# Tuning a nanobody against a DUF192 protein

The target is a DUF192 domain-containing protein from Bacillota: MKKVKVYNASKNRIILGEAEIADTFFTRFRGLLGRKGLAADAGLIINPCNSVHMIGMRFPIDVIFVNRDNRICHIQHSMRKMSVSPVVRGARFVIEAPEGISKRLNIEMGDEIKIMIME

The starting nanobody, numbered sequentially along its chain: QVQLVESGGGLVQAGGSLRLSCAASGSISRNYDMGWYRQAPGKQRELVATIFSRGTAYYADSVKGRFTISRDNAKNTVYLQMNSLKPEDTAVYYCRHWVITDDDIFYYWGQGTQVTVSS

Here is the predicted structure of the unmutated complex.
Amino acid sequence: MKKVKVYNASKNRIILGEAEIADTFFTRFRGLLGRKGLAADAGLIINPCNSVHMIGMRFPIDVIFVNRDNRICHIQHSMRKMSVSPVVRGARFVIEAPEGISKRLNIEMGDEIKIMIME
Amino acid sequence: QVQLVESGGGLVQAGGSLRLSCAASGSISRNYDMGWYRQAPGKQRELVATIFSRGTAYYADSVKGRFTISRDNAKNTVYLQMNSLKPEDTAVYYCRHWVITDDDIFYYWGQGTQVTVSS
Repeated sequence: MKKVKVYNASKNRIILGEAEIADTFFTRFRGLLGRKGLAADAGLIINPCNSVHMIGMRFPIDVIFVNRDNRICHIQHSMRKMSVSPVVRGARFVIEAPEGISKRLNIEMGDEIKIMIME
Repeated sequence: QVQLVESGGGLVQAGGSLRLSCAASGSISRNYDMGWYRQAPGKQRELVATIFSRGTAYYADSVKGRFTISRDNAKNTVYLQMNSLKPEDTAVYYCRHWVITDDDIFYYWGQGTQVTVSS
């Protein structure tokens, strides 16, 4: 998977420095399954995506939903294993991030999110 | 399809200035982002600056205050003004365009332009 940085342009801040992007059918399907955790600046972008399930997941995450205008349109805090998010109809992609990052980095609804491709 | 051509590299003494250009041709998306990257010998490629489609810019800490990214939409060209150059800025500089669609992520590299800063 390609390495990317996730930038919050509304807060002028890199929120994930070592994220990966899942842009194929297989990588979107696998997601974070099989992993034991995430490093503090790691994450996974799933594009396209408008709903997340935690079935088979081994650790909780924050899930940030981003619309076609690159604005955060929904934040699911601390999604536990075996849970399912709502379908977020306006979302184009999601960012699966370390649990608690949204509160720790003051990530808020309507913030503008940009992806910077590293490789 | 988008093609990117970098120009403006060369040899310059420390403290000097260079202006890099990245001209984009072909079918350009309305929400494209463009950025400059550099790769020094034996090092990983790193992000230098990005100009986003909605007008904001991001700069790596190592270049803040010295480099300015700008765009001329009429010419489909992005510029990197590099002032107060240091030997540590010696690298091949690449521009990159990326577009995130509903189904895919498209990205293009230019072929690179050499910048050499002598002491």

Every structure and binding effect here was inferred by computation, not observed.

## 1. N31R+F52L+Y58S+D103Y

We began with four mutations. In the binder's CDR2, F52 lay against target Y7, K114 and M116, and Y58 against Y7, I14 and M116. N31 in CDR1 had no stable contact, and D103 in CDR3 only grazed the target.

The result was a large predicted loss, and the starting design remained the parent. The mutant could not be placed reliably. Removing both aromatic rings may have uncovered a hydrophobic patch, though no single mutation could be blamed.

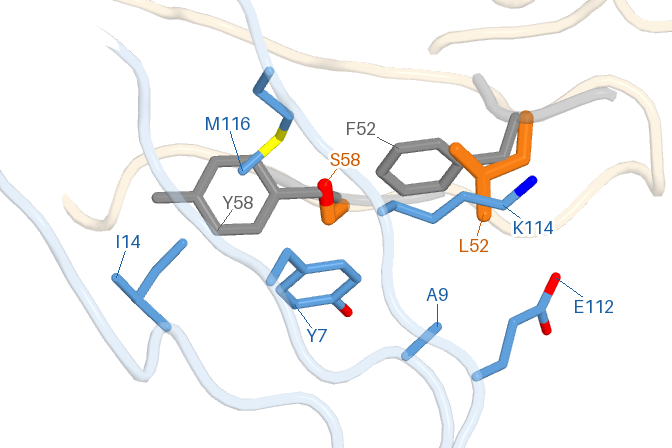
Y58S and F52L overlaid on the parent's pose near target Y7, I14, K114 and M116, with old side chains gray, new ones orange and target residues blue. Each close-up shows one of several predicted models, with close polar atoms joined by dashes; the text follows the consensus of the predictions, so the two can differ.

## 2. F52I+D103S

This mutant again replaced the ring that met target Y7, K114 and M116, along with the peripheral D103.

It was a much poorer predicted binder, with no dependable pose. Branched isoleucine may not substitute for a flat ring, although D103S could also have contributed.

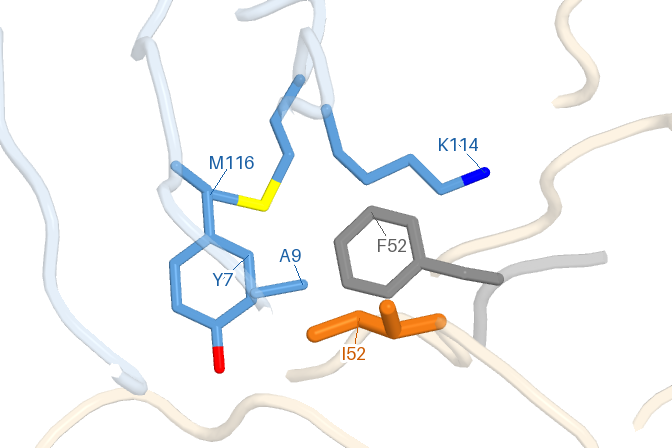
F52I overlaid on the parent's pose, with target Y7, A9, K114 and M116.

## 3. T50L+D104S

The binder's T50, in CDR2, touched target M116, while D104 in CDR3 sat near the like-charged target D23.

The predicted effect was strongly negative, and the binding position again became uncertain. Removing a repulsion would ordinarily help, so crowding by leucine was a plausible but untested explanation.

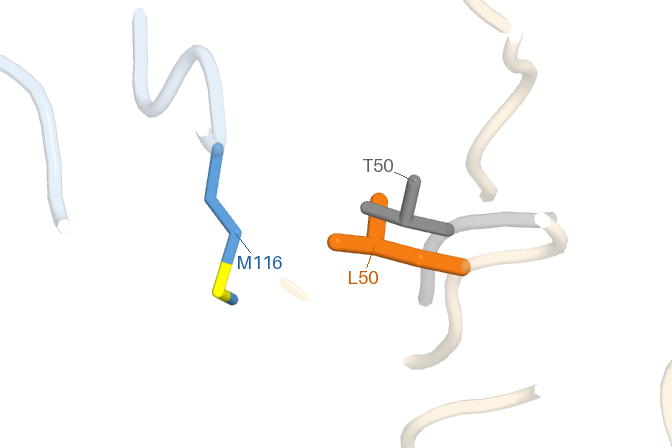
T50L beside target M116.

## 4. Y58W+I100L+D104G+F106D

The binder's Y58 covered target Y7, I14 and M116. In CDR3, I100 touched target I115 and made a backbone hydrogen bond to R92, D104 lay near target D23, and F106 had no lasting contact.

Here came a large predicted gain, and this mutant became the parent. W58 covered the same patch with a larger ring. L100 kept the backbone bond and met target F93, while binder I105 picked up target I115 and I117. G104 removed the charge near D23, and D106 stayed unengaged. Better hydrophobic packing and less repulsion probably helped, in unknown shares.

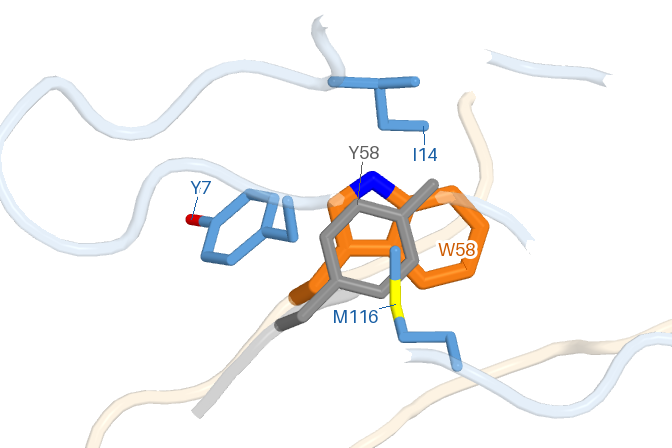
Y58W with target Y7, I14 and M116.

## 5. Y107E

The binder's Y107, in CDR3, rested against target K2.

Predicted binding was essentially unchanged, so the parent stayed. E107 formed a salt bridge with K2, but binder W58, W98 and I105 lost touch with target Y7, M116 and I115, respectively. The new charge pair may simply have offset the lost packing.

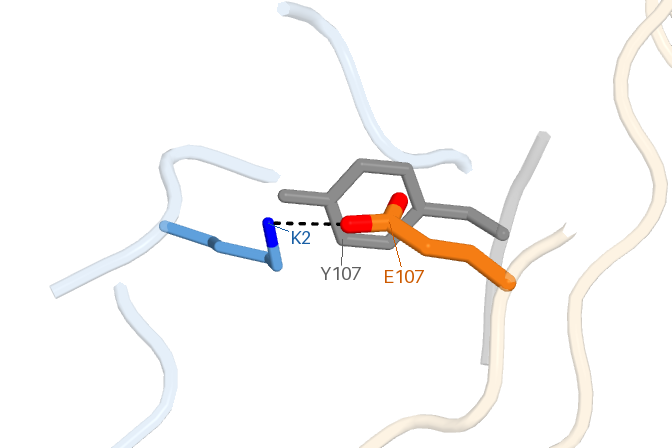
Y107E beside target K2.

## 6. T56S+A57P+D102S+Y107W

In the binder's CDR2, T56 and A57 skimmed target Y7. In CDR3, D102 formed salt bridges with target R68 and R92, and Y107 leaned on K2.

This mutant was predicted to bind far worse. S56 remained marginal, P57 made no stable contact and W107 still met K2, but S102 lost the salt bridges. That was the clearest suspect, though proline might also have strained CDR2.

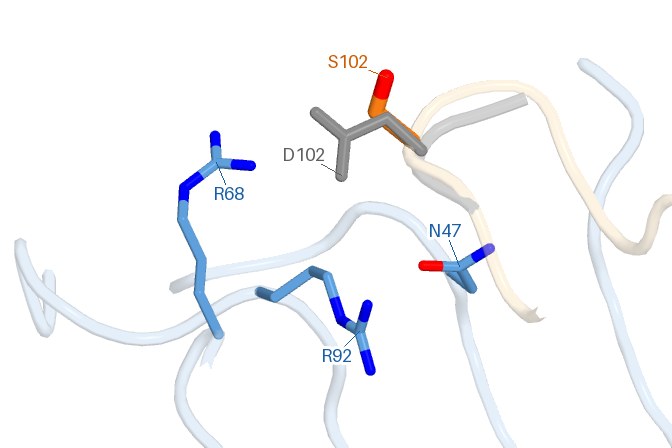
D102S with target N47, R68 and R92.

## 7. M34V

The binder's M34, in CDR1, had no persistent contact with the target.

The mutant was a better predicted binder and took over as parent. V34 made no contact either, so the interface did not explain the result. This position usually faces a nanobody's core, where valine might have adjusted the support for the loops.

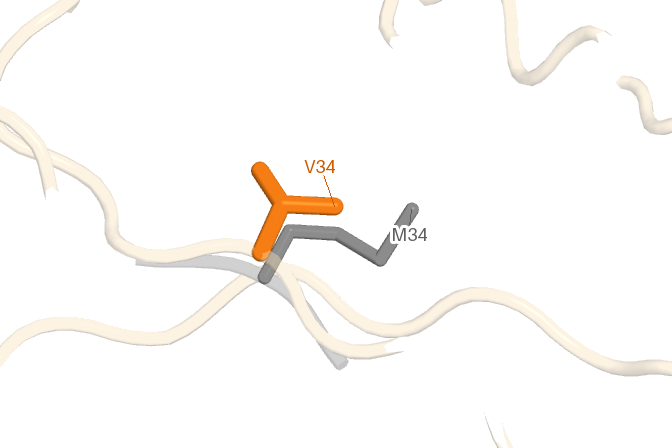
M34V, with no target residue close enough to draw.

## 8. T50S+S53D+L100K+T101I

In the binder's CDR2, T50 touched target M116 and S53 brushed K114. In CDR3, L100 nestled against target N47, F93 and I115, with a backbone bond to R92, and T101 made a backbone bond to N47.

A large predicted loss followed. S50 loosened from M116, and D53 paired with K114 but approached the negative target E112. I101 found packing on target I21, N47 and F93, yet both backbone bonds disappeared, as did binder D102's bridge to target R68. K100 left the hydrophobic site, which suggested that a charge suits it poorly.

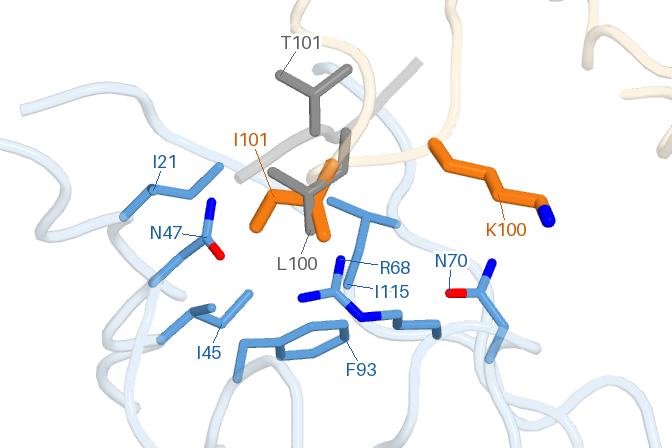
L100K and T101I among target I21, N47, R68, F93 and I115.

## 9. F52H

This time the binder's F52, lying against target Y7, K114 and M116, was changed alone.

The predicted effect was negative, and large. H52 reached the same residues, although binder I105 lost target I115. A smaller, more polar ring probably made a poor cover for this largely nonpolar surface, even with its neighbors unchanged.

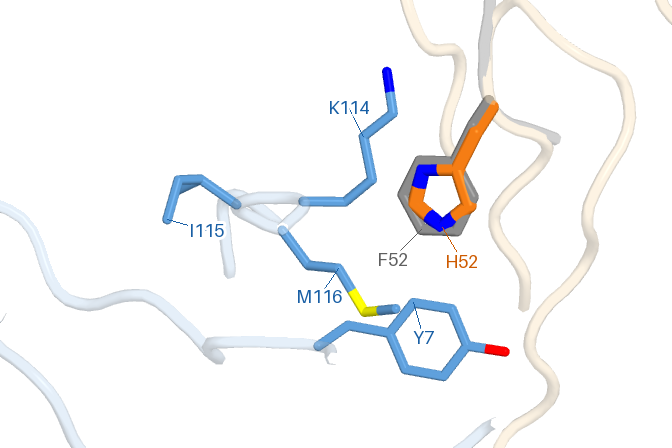
F52H with target Y7, K114, I115 and M116.

## 10. D103E+Y107E

In the binder's CDR3, D103 now had no regular partner, and Y107 lay against target K2.

The pair was predicted to bind better and became the parent. E103 stayed unengaged, while E107 bridged to K2, this time without packing losses elsewhere. Since Y107E alone had been neutral on an earlier parent, the benefit could have come from D103E, the combination or the V34 background.

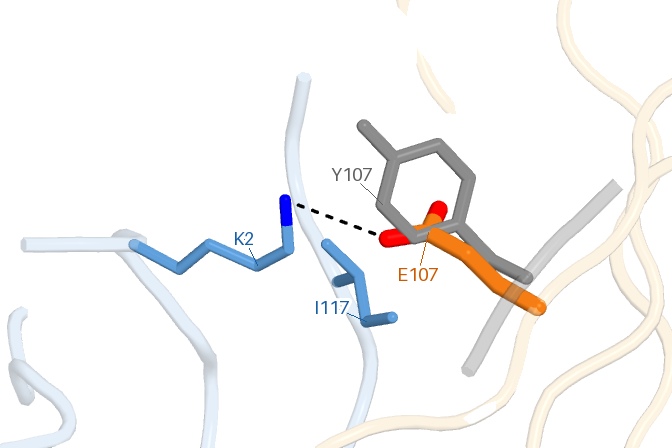
Y107E with target K2 and I117.

## 11. D33E

In this parent, the binder's D33 in CDR1 formed a salt bridge with target K114.

Lengthening it gave a predicted loss. E33 kept the bridge and added packing against K114, and binder S53 gained a hydrogen bond to that lysine. The contacts did not account for the outcome; perhaps the shorter aspartate held its charge in place more easily.

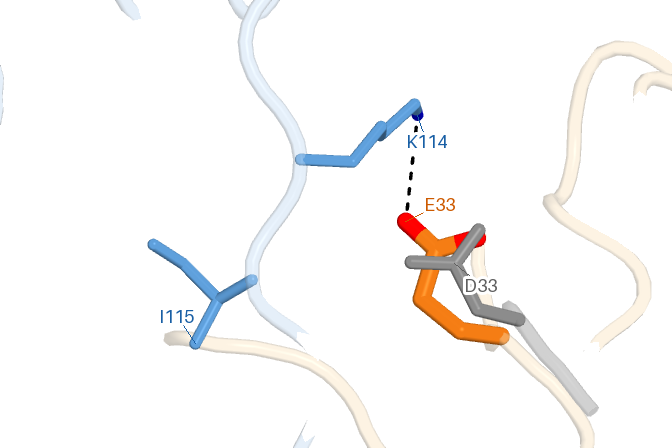
D33E near target K114 and I115.

## 12. R96F+L100V

In the binder's CDR3, R96 lay along target I117 and hydrogen-bonded to the backbone of E119, despite sitting near the positive K2. L100 touched target N47 and F93 and made its backbone bond to R92.

The mutant was a far poorer predicted binder. F96 retained I117 but lost the hydrogen bond, while V100 kept R92 and F93 but no longer reached N47. Either loss may have outweighed relief from the repulsion.

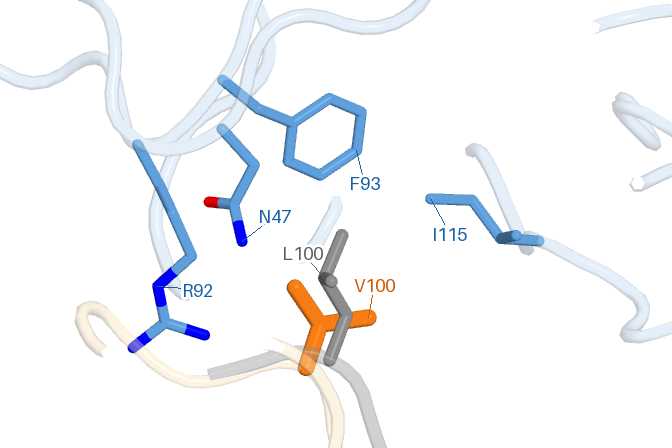
L100V with target N47, R92, F93 and I115.

## 13. F52D+W98L+G104N+I105Q

The binder's F52 covered target Y7, K114 and M116. In CDR3, W98 spanned target I115, M116 and I117 and hydrogen-bonded to the I115 backbone. I105 met target K2, I21, I115 and I117, and G104 just reached D23 and N47.

The predicted loss was large, and the nanobody adopted a different pose. D52 paired with target K5, L98 moved to target I14, and N104 and Q105 found no stable partners. Stripping away so much hydrophobic surface probably undid the original fit.

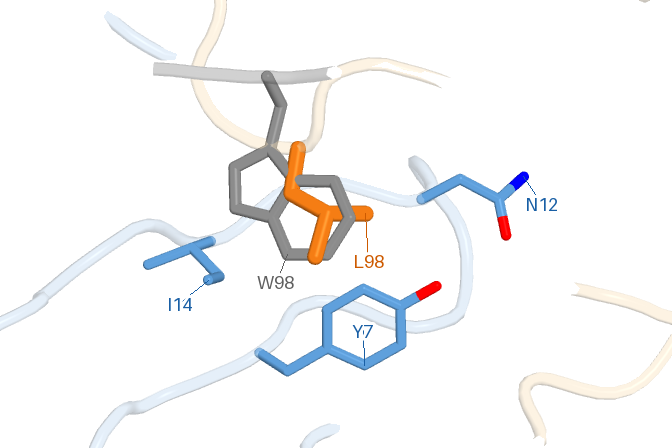
W98L with target Y7, N12 and I14, the parent overlaid on the mutant's pose.

## 14. F52Y

This mutation added a hydroxyl to the binder's ring against target Y7, K114 and M116.

The mutant was predicted to bind worse. Y52 kept Y7 and K114 but lost M116, as did binder T50, and binder W58 lost target I14. As with histidine, a polar group seemed to suit this site poorly, here perhaps by displacing the ring.

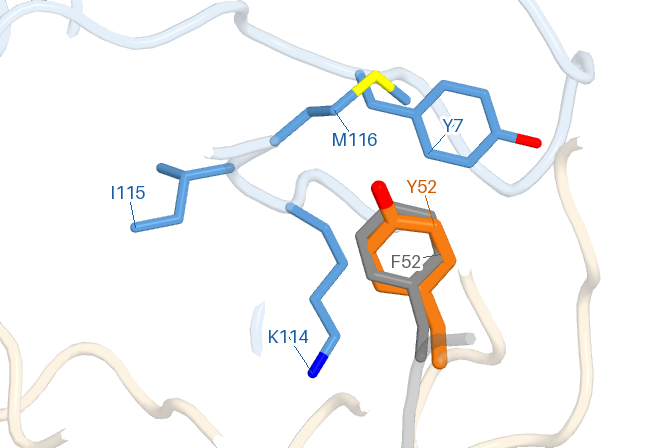
F52Y with target Y7, K114, I115 and M116.

## 15. D33G

We returned to the binder's D33, the salt-bridge partner of target K114.

The predicted effect was sharply negative. G33 made no lasting contact, and binder T50 and W98 slipped from target M116 and I115, respectively. Taken with D33E, this suggested that both the charge and its placement mattered, though glycine may also have loosened the loop.

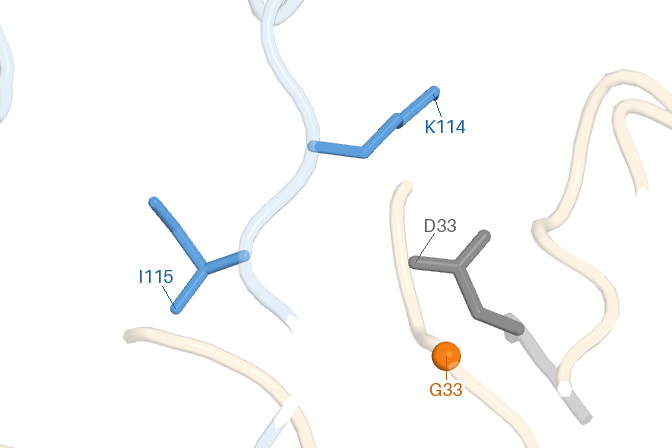
D33G near target K114 and I115.

## 16. W98M

The binder's W98 stretched across target I115, M116 and I117, with a hydrogen bond to the I115 backbone.

This was a poorer predicted binder. Of those contacts, M98 kept only I117, and new framework contacts with target M118 and E119 evidently did not compensate. Methionine is hydrophobic, but it lacks the broad face and NH donor that probably let tryptophan fit this strand.

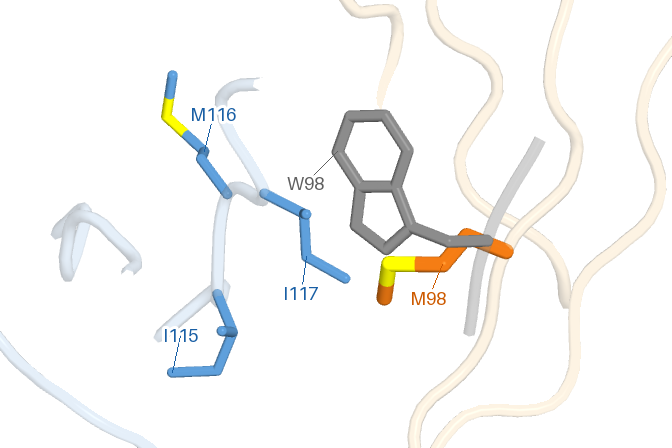
W98M along target I115, M116 and I117.

## 17. A57V

The binder's A57, in CDR2, made only glancing contact with target Y7.

The predicted effect was neutral, and the parent was retained. V57 was just as marginal, so its extra bulk apparently found little to pack against.

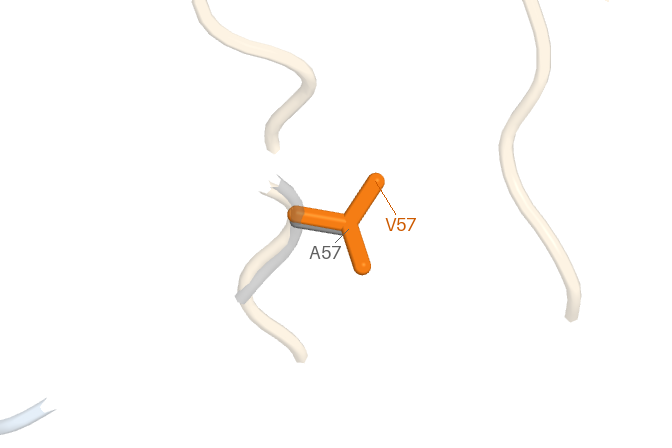
A57V, with no target residue near enough to show.

## What the target wants

The best design was mutant 10, carrying M34V+Y58W+I100L+D103E+D104G+F106D+Y107E. It was a far better predicted binder than the start, with a confidently modelled interface.

Its sequence: QVQLVESGGGLVQAGGSLRLSCAASGSISRNYDVGWYRQAPGKQRELVATIFSRGTAWYADSVKGRFTISRDNAKNTVYLQMNSLKPEDTAVYYCRHWVLTDEGIDEYWGQGTQVTVSS

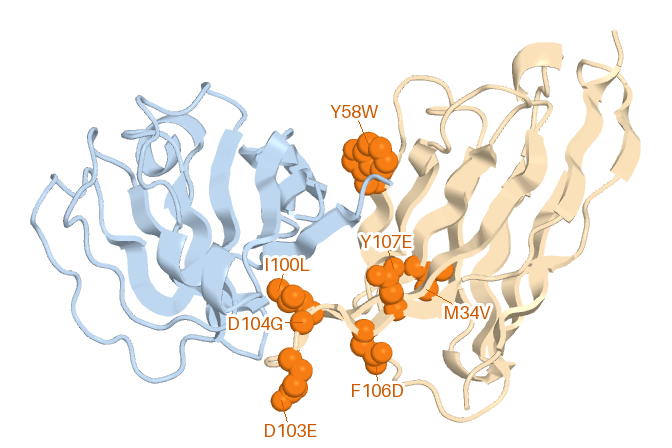
The final complex, with the target pale blue, the binder pale orange and side chains that differ from the start as orange spheres.

The predictions favored broad hydrophobic cover over the target strand from K114 to I117 and the neighboring Y7 and I14. On the binder, that meant phenylalanine at 52 and tryptophan at 98, both supported by single mutations. The best design also had tryptophan at 58, threonine at 50, and aliphatic L100 and I105 against target F93 and I115, respectively, although these were tested only in combinations.

Around that core, the predictions favored acids facing the target's basic residues, most clearly binder D33 at K114. Binder D102 at R68 and E107 at K2 fitted the pattern with weaker evidence. Binder Y37, R96, W98, L100 and T101 added hydrogen bonds involving backbone atoms, and V34 helped without touching the target.

The predictions argued against polar or smaller residues at binder position 52, shrinking W98, and lengthening or removing D33. More tentatively, they disfavored a charge at 100 and an acid near target D23. An added contact alone did not ensure a predicted gain.